Engineer: What stands out on this target, the DUF4307 domain-containing protein from Aeromicrobium, is one strand arginine that the starting nanobody surrounds with acidic and polar residues. Here are the two chains, each numbered sequentially from its first residue.

Target: MSNLESRYGRHKKPLPKWFWPVIAAIGVSLGVAWAAWSAASNDRPWQAEVYGYEVIDDNHTKVSLRVYRKEPIEVVCTVYAQAIDKVYVGEKEVVIPADAPDPTRVTTTIRTQYRAVTAEIRSCEVR

Starting nanobody: QVQLQESGGGLVQSGGSLRLSCAASRNISDIDEMGWYRQAPGNQRELVASIDSDGEPLYVDSVKGRFTISRDIAENTVYLQMNSLNPEDTAVYYCKGLIEYYDYREDYWGKGTQVTVSS

The predicted pose of the binder on its target:
Amino acid sequence: MSNLESRYGRHKKPLPKWFWPVIAAIGVSLGVAWAAWSAASNDRPWQAEVYGYEVIDDNHTKVSLRVYRKEPIEVVCTVYAQAIDKVYVGEKEVVIPADAPDPTRVTTTIRTQYRAVTAEIRSCEVR
Amino acid sequence: QVQLQESGGGLVQSGGSLRLSCAASRNISDIDEMGWYRQAPGNQRELVASIDSDGEPLYVDSVKGRFTISRDIAENTVYLQMNSLNPEDTAVYYCKGLIEYYDYREDYWGKGTQVTVSS
């Protein structure tokens, strides 16, 4: 019974045979442009992460970070340590020289006024 | 690699002053942190004050305002000026140096100097 169900219109002019390839090309081009724009917008020259920390004593906390760079650039990262009440108890700048290997793994000690419970990267910037 | 030699300890009356010296065998601007620790009998060794390679001091709360850490790069020496001493400051005072490398650290300790504060 149902084969009389309305199709996509009652009568249609034949579309040019190049119509659907053109629509598909436009759609793919917009998708590629969007993807390229997204990649360029997220494309910073460095990436840094903390992969470990260790509280040595009430005044020293080790932090281990890994820094990736696309080019041999000098990166300066600020690391900090926090006490249990979220108060910053110490911070330190770590310089990753332009000629360091990629990725660079650095372990450094943050001197803290009080015992820390965590350490993280606050920011990194190219110098 | 680094030798540290303390001096200046001794006996002093309450309210008095002492200045401790720590001479290093290498350029102290190359040492990432130098500091003074103390250990009273029956207690763990605890930080008193430290100074980093930029010359920034850090003091524990119990000595703030009474103790001053400083350094003389030309003499490769770190000083601890201790004022307004009280009997609770009685301890063996140790000099410590810290050198950090990419993936490890080295701690160097002096032999210690006795500071005794009498009532």

Which residue is that, and what else lies around it?

Analyst: It is the target's Arg111. The binder's Asp52 forms a salt bridge with it, and Glu33, Ser50, Glu56 and Leu58 also touch it. Nearby are the target's His60, two lysines, Lys62 and Lys92, and a threonine-rich strand, Thr107 to Thr109, which the binder's CDR3 lies along. Nothing here has been tested at the bench: the structures are computed, and so is every effect on binding.

Engineer: Step 1 is E33M/I51D/D103L. In the binder, Glu33 hydrogen-bonds target His60 and packs against His60 and Arg111, Ile51 grazes Arg111, and Asp103 grazes Thr107. What happens?

Analyst: Predicted affinity is far lower, so the start remains the running best. The model gives no trustworthy pose, hence no new contacts to read. Losing the acid at 33, beside Arg111, may contribute, but three mutations arrive together and can't be separated.

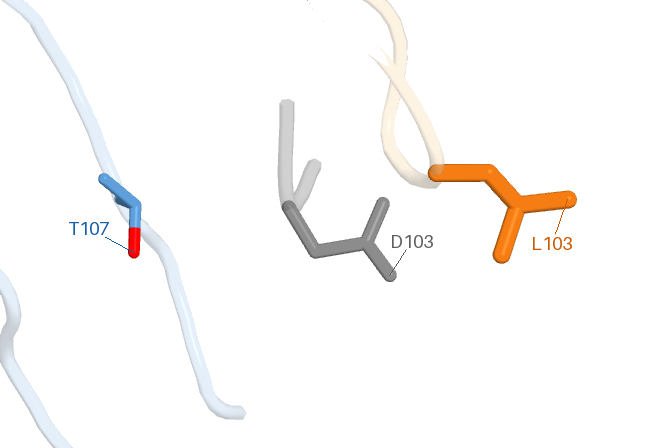
Close-up of D103L laid onto the earlier pose, with the old side chain gray, the new one orange and target Thr107 blue. In every panel, a dashed line is a polar contact in that particular model; the discussion ignores those that don't recur across predictions.

Engineer: Step 2 is D32N/E56D/Y104S, in CDR1, CDR2 and CDR3. Asp32 and Tyr104 have no steady target contact, while Glu56 hydrogen-bonds Arg111 through its backbone. Does the trio matter?

Analyst: Hardly: predicted affinity is about the same, and the running best is kept. Asp56 makes the same backbone bond, Asn32 still touches nothing steadily, and Ser104 only brushes Thr107. A likely reason is that the bond at 56 doesn't depend on the side chain.

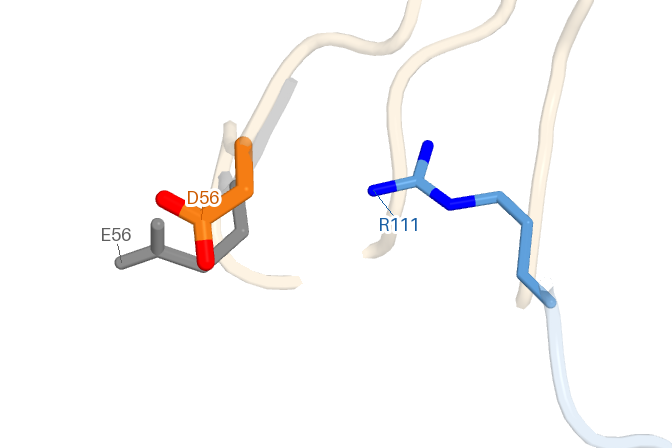
Close-up of E56D beside target Arg111.

Engineer: Step 3 is E100K in CDR3. Glu100 forms a salt bridge with target Lys92, and it hydrogen-bonds and packs against Thr108 and Thr109. What does the reversed charge do?

Analyst: It leaves predicted affinity far lower, with no reliable pose, and the mutation is dropped. Lysine would probably repel Lys92 where glutamate attracts it.

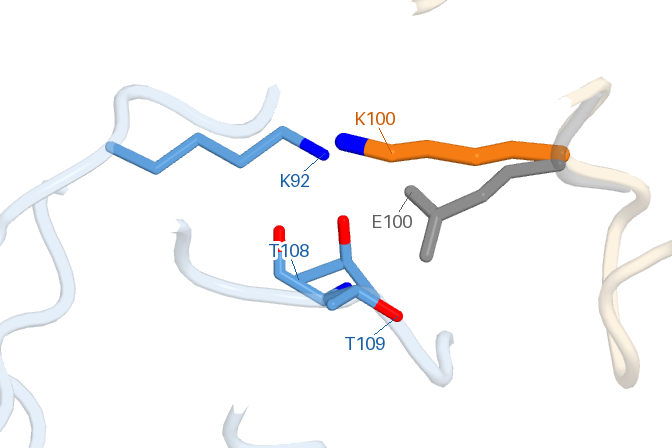
Close-up of E100K laid onto the earlier pose, near target Lys92, Thr108 and Thr109.

Engineer: Step 4 is K96T, at the start of CDR3. Lys96 makes only slight contact with target His60. Is it worth changing?

Analyst: Predicted affinity is higher, and K96T joins the running best. Thr96 itself has no steady contact, though the binder's Arg105 gains a hydrogen bond to Thr109. The contacts don't fully explain the gain; removing a positive charge from a binder that faces a lysine- and arginine-rich surface may help.

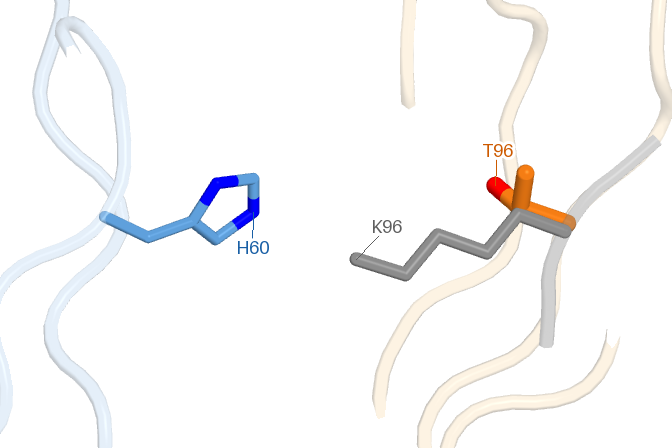
Close-up of K96T near target His60.

Engineer: Step 5 is I99R/Y102I/R105G, all in CDR3. Ile99 has no steady contact, Tyr102 packs on target Val106 and pairs backbone to backbone with Thr107, and Arg105 hydrogen-bonds Thr109. How does the set fare?

Analyst: Predicted affinity is higher again, and all three are carried forward. The pose shifts. Arg99 bonds Lys62 through its backbone, Ile102 lightly touches Pro97, Ala100, Thr104, Arg105 and Val106, and Gly105 touches nothing steadily. Elsewhere, Asp32 now forms a salt bridge with Lys92 and Glu33 one with Arg111, and Leu47 packs on Asp57. In exchange, Ser50 loses its backbone bond to Arg111, and Leu58 and Tyr59 lose Gln113. The new acid-base pairs plausibly outweigh those losses, but no single mutation can claim the credit.

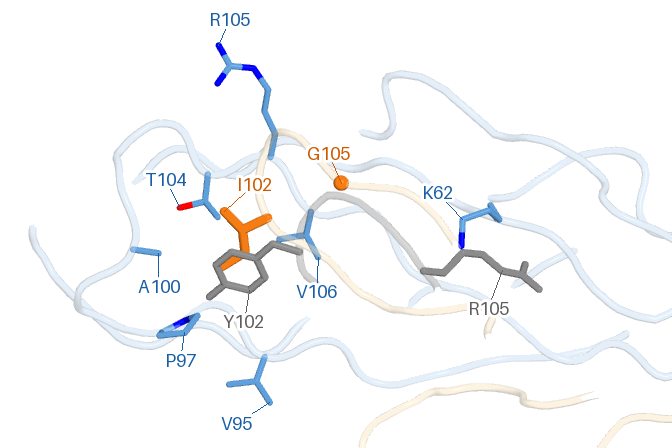
Close-up of Y102I/R105G near target Lys62, Val95, Pro97, Ala100, Thr104, Arg105 and Val106.

Engineer: Step 6 is L58S/L98Y. Leu58 in CDR2 packs on target Asn59 and Arg111, and Leu98 in CDR3 packs on His60 and Thr109. Can these leucines be replaced?

Analyst: Not as a pair: predicted affinity is far lower, and no dependable pose emerges. The running best stands. Serine offers little greasy surface and tyrosine is bulkier than leucine, so either could spoil the packing.

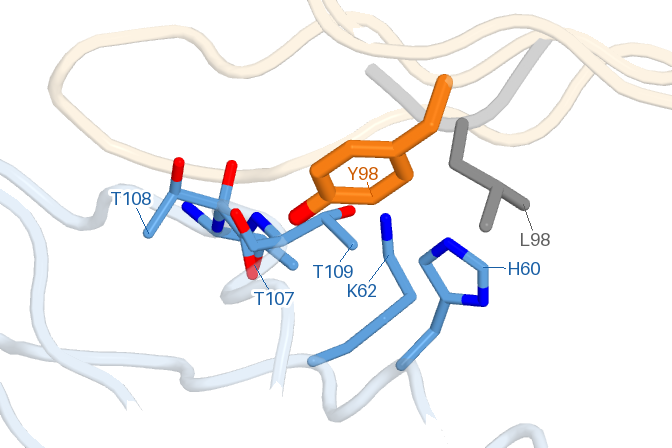
Close-up of L98Y laid onto the earlier pose, near target His60, Lys62, Thr107, Thr108 and Thr109.

Engineer: Step 7 is E33A/D52Y/E56I. Glu33 now bonds and packs against His60 and both packs on and forms a salt bridge with Arg111. Asp52 has its own salt bridge with Arg111, and Glu56 its backbone bond. What follows?

Analyst: Again predicted affinity is far lower, without a usable pose, and nothing is kept. Two acids that pair with Arg111 disappear at once, which is the likeliest cause, though their shares can't be divided.

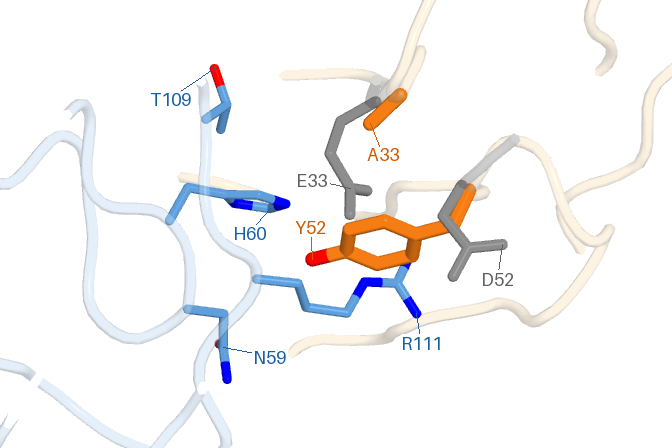
Close-up of E33A/D52Y laid onto the earlier pose, near target Asn59, His60, Thr109 and Arg111.

Engineer: Step 8 is I51F alone. Ile51 sits in CDR2 and barely reaches target Arg111. Does a larger side chain help?

Analyst: No, predicted affinity is far lower and the pose can't be trusted, so Ile51 stays. So slight a contact doesn't account for so large a drop. Phenylalanine's bulk may disturb the CDR2 loop itself.

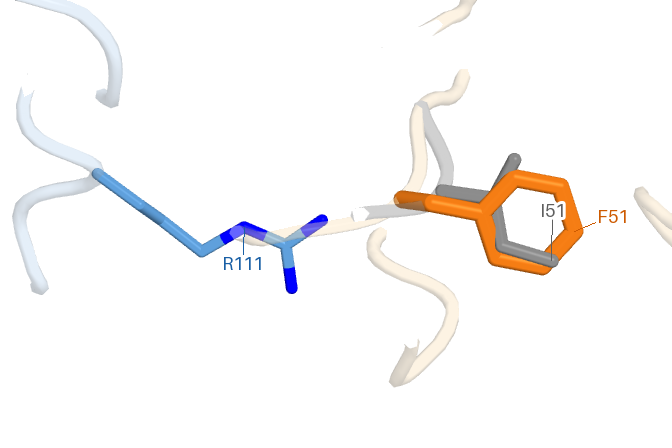
Close-up of I51F laid onto the earlier pose, near target Arg111.

Engineer: Step 9 is I102V in CDR3. Ile102 has light contact with target Pro97, Ala100, Thr104, Arg105 and Val106. What does the trim do?

Analyst: Predicted affinity is about unchanged, and Ile102 remains in the running best. Val102 still grazes Thr104, Arg105 and Val106 but not Pro97 or Ala100, and Glu33 no longer packs on Arg111. One small greasy side chain seems to stand in for another.

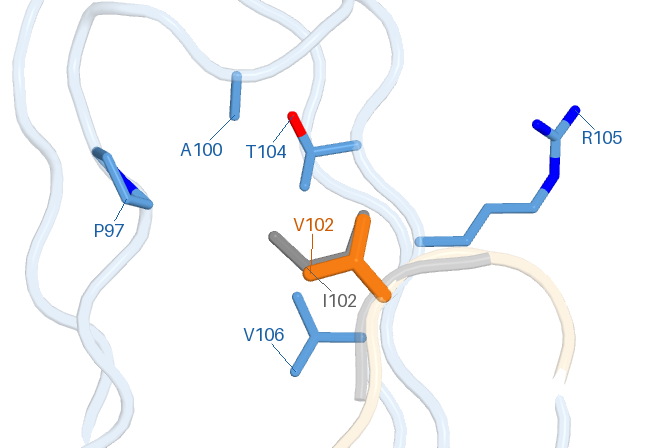
Close-up of I102V near target Pro97, Ala100, Thr104, Arg105 and Val106.

Engineer: Step 10 is L98T/D107G. Leu98 packs on target His60 and Thr109, and Asp107, late in CDR3, packs on and forms a salt bridge with Lys62. And the result?

Analyst: Far lower predicted affinity, no confident placement, and no change to the running best. Losing the acid opposite Lys62 is a reasonable suspect, but this pair can't settle it.

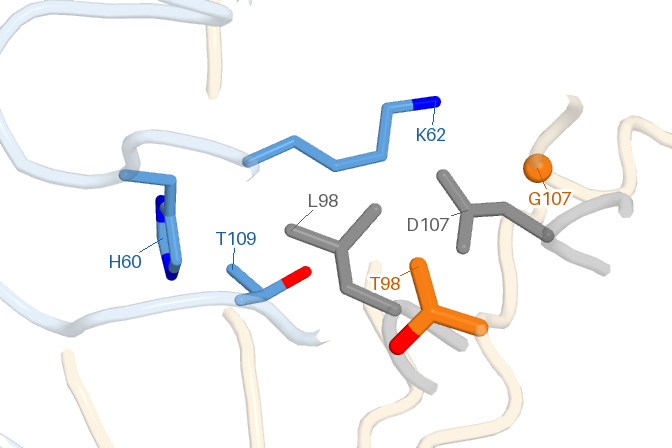
Close-up of L98T/D107G near target His60, Lys62 and Thr109.

Engineer: Step 11 tries D107G alone, removing the same contacts with Lys62. Does that separate the two?

Analyst: Partly. Predicted affinity is far lower with this mutation alone, again without a sound pose, so Asp107 is kept. Glycine has no charge to offer Lys62, which probably matters. L98T remains unjudged.

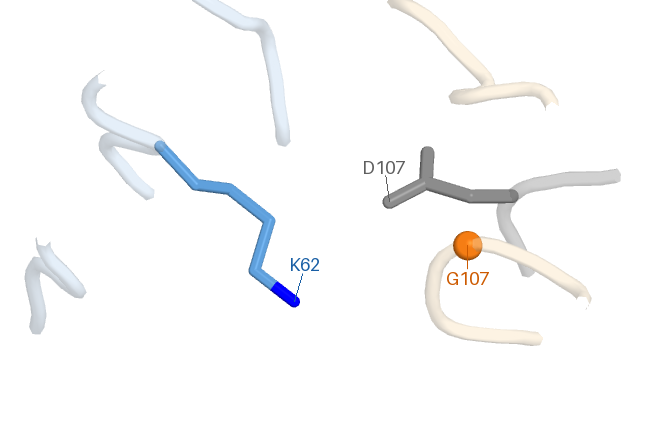
Close-up of D107G near target Lys62.

Engineer: Step 12 is L98Y/I102V. Leu98 packs on target His60 and Thr109, and Ile102 has its light contacts from Pro97 to Val106. Where does this land?

Analyst: Predicted affinity is far lower, the pose is unreliable, and both residues stay as they were. Since I102V alone is nearly neutral on this same background, suspicion falls on L98Y; the larger, more polar tyrosine probably fits poorly there.

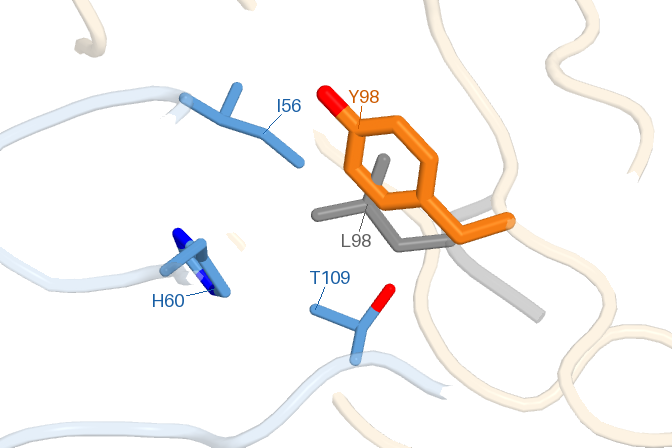
Close-up of L98Y near target Ile56, His60 and Thr109.

Engineer: Step 13 is E33A/L58F/Y101R. Glu33 engages His60 and Arg111, Leu58 packs on Asn59 and Arg111, and Tyr101 packs on Thr107 while pairing with its backbone. What now?

Analyst: Predicted affinity is far lower, no pose can be relied on, and the running best holds. Replacing an acid with alanine and adding an arginine both make the binder more positive against a basic surface, a plausible but unseparated cause.

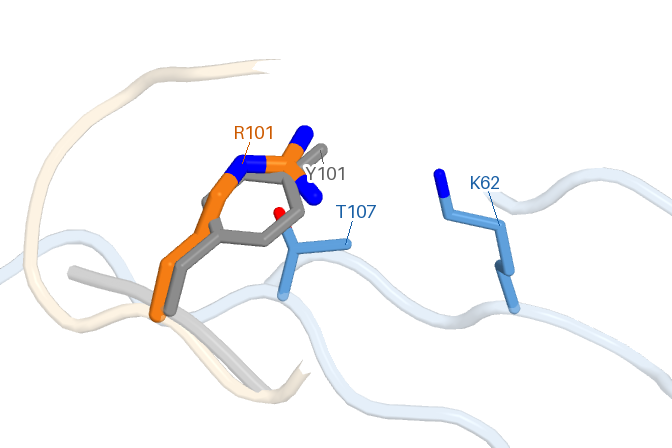
Close-up of Y101R near target Lys62 and Thr107.

Engineer: Step 14 is D103F. Asp103 in CDR3 now has a salt bridge and a backbone pairing with target Arg105. Can an aromatic ring replace it?

Analyst: Predicted affinity is far lower, so Asp103 stays. Here a pose does exist, but it shifts: Phe103 packs on Ala100 and Thr104 and pairs with the backbone of Thr107 instead. Glu100 gains bonds to Thr109 and Ser50 a backbone bond to Arg111, while Asp32 loses its salt bridge with Lys92, Ser50 its bond to His60, and Leu98 its packing on His60. The bulky ring probably forces the move.

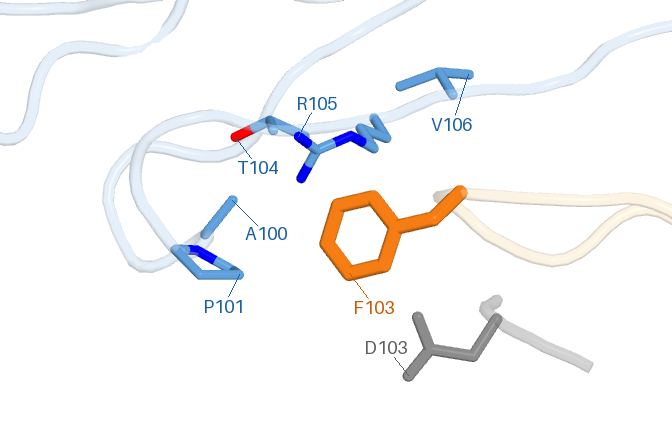
Close-up of D103F, with the old binder laid onto the new pose, near target Ala100, Pro101, Thr104, Arg105 and Val106.

Engineer: Step 15 is D32Q/D103M. Asp32 pairs with Lys92 and hydrogen-bonds Thr108, and Asp103 has its salt bridge and backbone pairing with Arg105. Both acids go; what is the effect?

Analyst: Predicted affinity is higher, and both mutations enter the running best. Gln32 hydrogen-bonds Lys92, Thr108 and the backbone of Thr109. Met103 keeps the backbone pairing with Arg105 and packs on Pro101, Thr104 and Arg105. Arg99 adds a backbone bond to Thr109, Ile102 packs on Pro97, and Tyr104 hydrogen-bonds Arg105, while Glu33 stops packing on Arg111. Perhaps the new polar and greasy contacts repay the lost charge pairs, but the two mutations can't be credited separately.

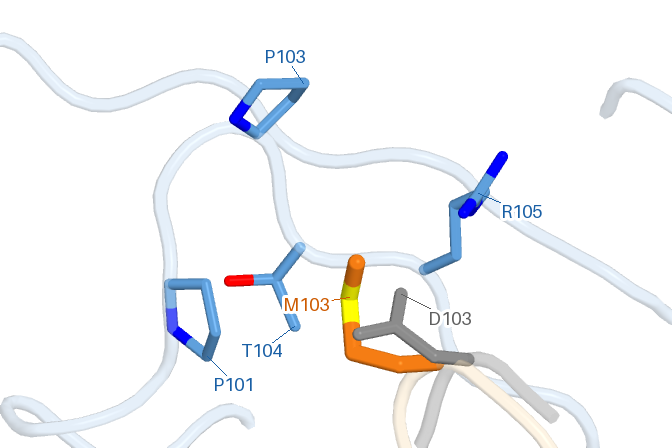
Close-up of D103M near target Pro101, Pro103, Thr104 and Arg105.

Engineer: Which design finishes best?

Analyst: The one from step 15, whose predicted affinity is far higher than the start's. It combines D32Q, K96T, I99R, Y102I, D103M and R105G.

Final nanobody: QVQLQESGGGLVQSGGSLRLSCAASRNISDIQEMGWYRQAPGNQRELVASIDSDGEPLYVDSVKGRFTISRDIAENTVYLQMNSLNPEDTAVYYCTGLREYIMYGEDYWGKGTQVTVSS

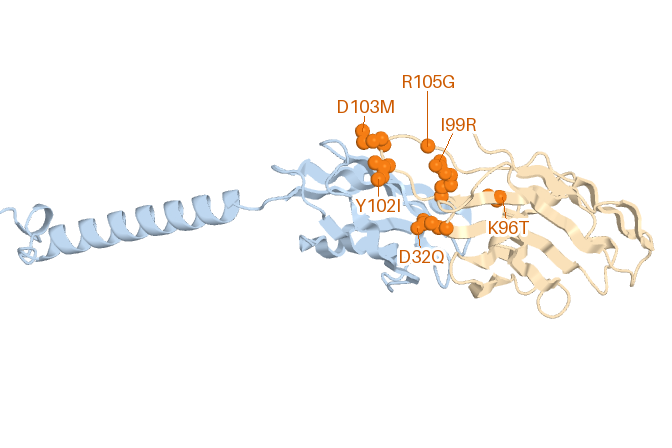
The whole final complex, target pale blue and binder pale orange, with side chains that differ from the start as orange spheres.

Engineer: So what does this target want from a binder?

Analyst: The predictions favor acids against its basic residues. Asp107 facing Lys62 has the clearest support, since losing it alone is costly. Glu100 facing Lys92 should at least not become lysine. Glu33 and Asp52 facing Arg111 look important, but they were only ever changed in groups. Not every acid is needed: glutamine at 32 and methionine at 103 do well together, whereas phenylalanine at 103 does not.

Leucine suits 98, where tyrosine twice accompanies a large loss, and probably 58, though that position is never tested alone. Position 102 accepts isoleucine or valine, and position 51 should avoid phenylalanine. Along the threonine strand, the predictions favor keeping Tyr101 and its backbone pairing with Thr107, with the caveat that its one replacement came in company. Above all, they advise against adding positive charge where the binder meets a lysine or arginine.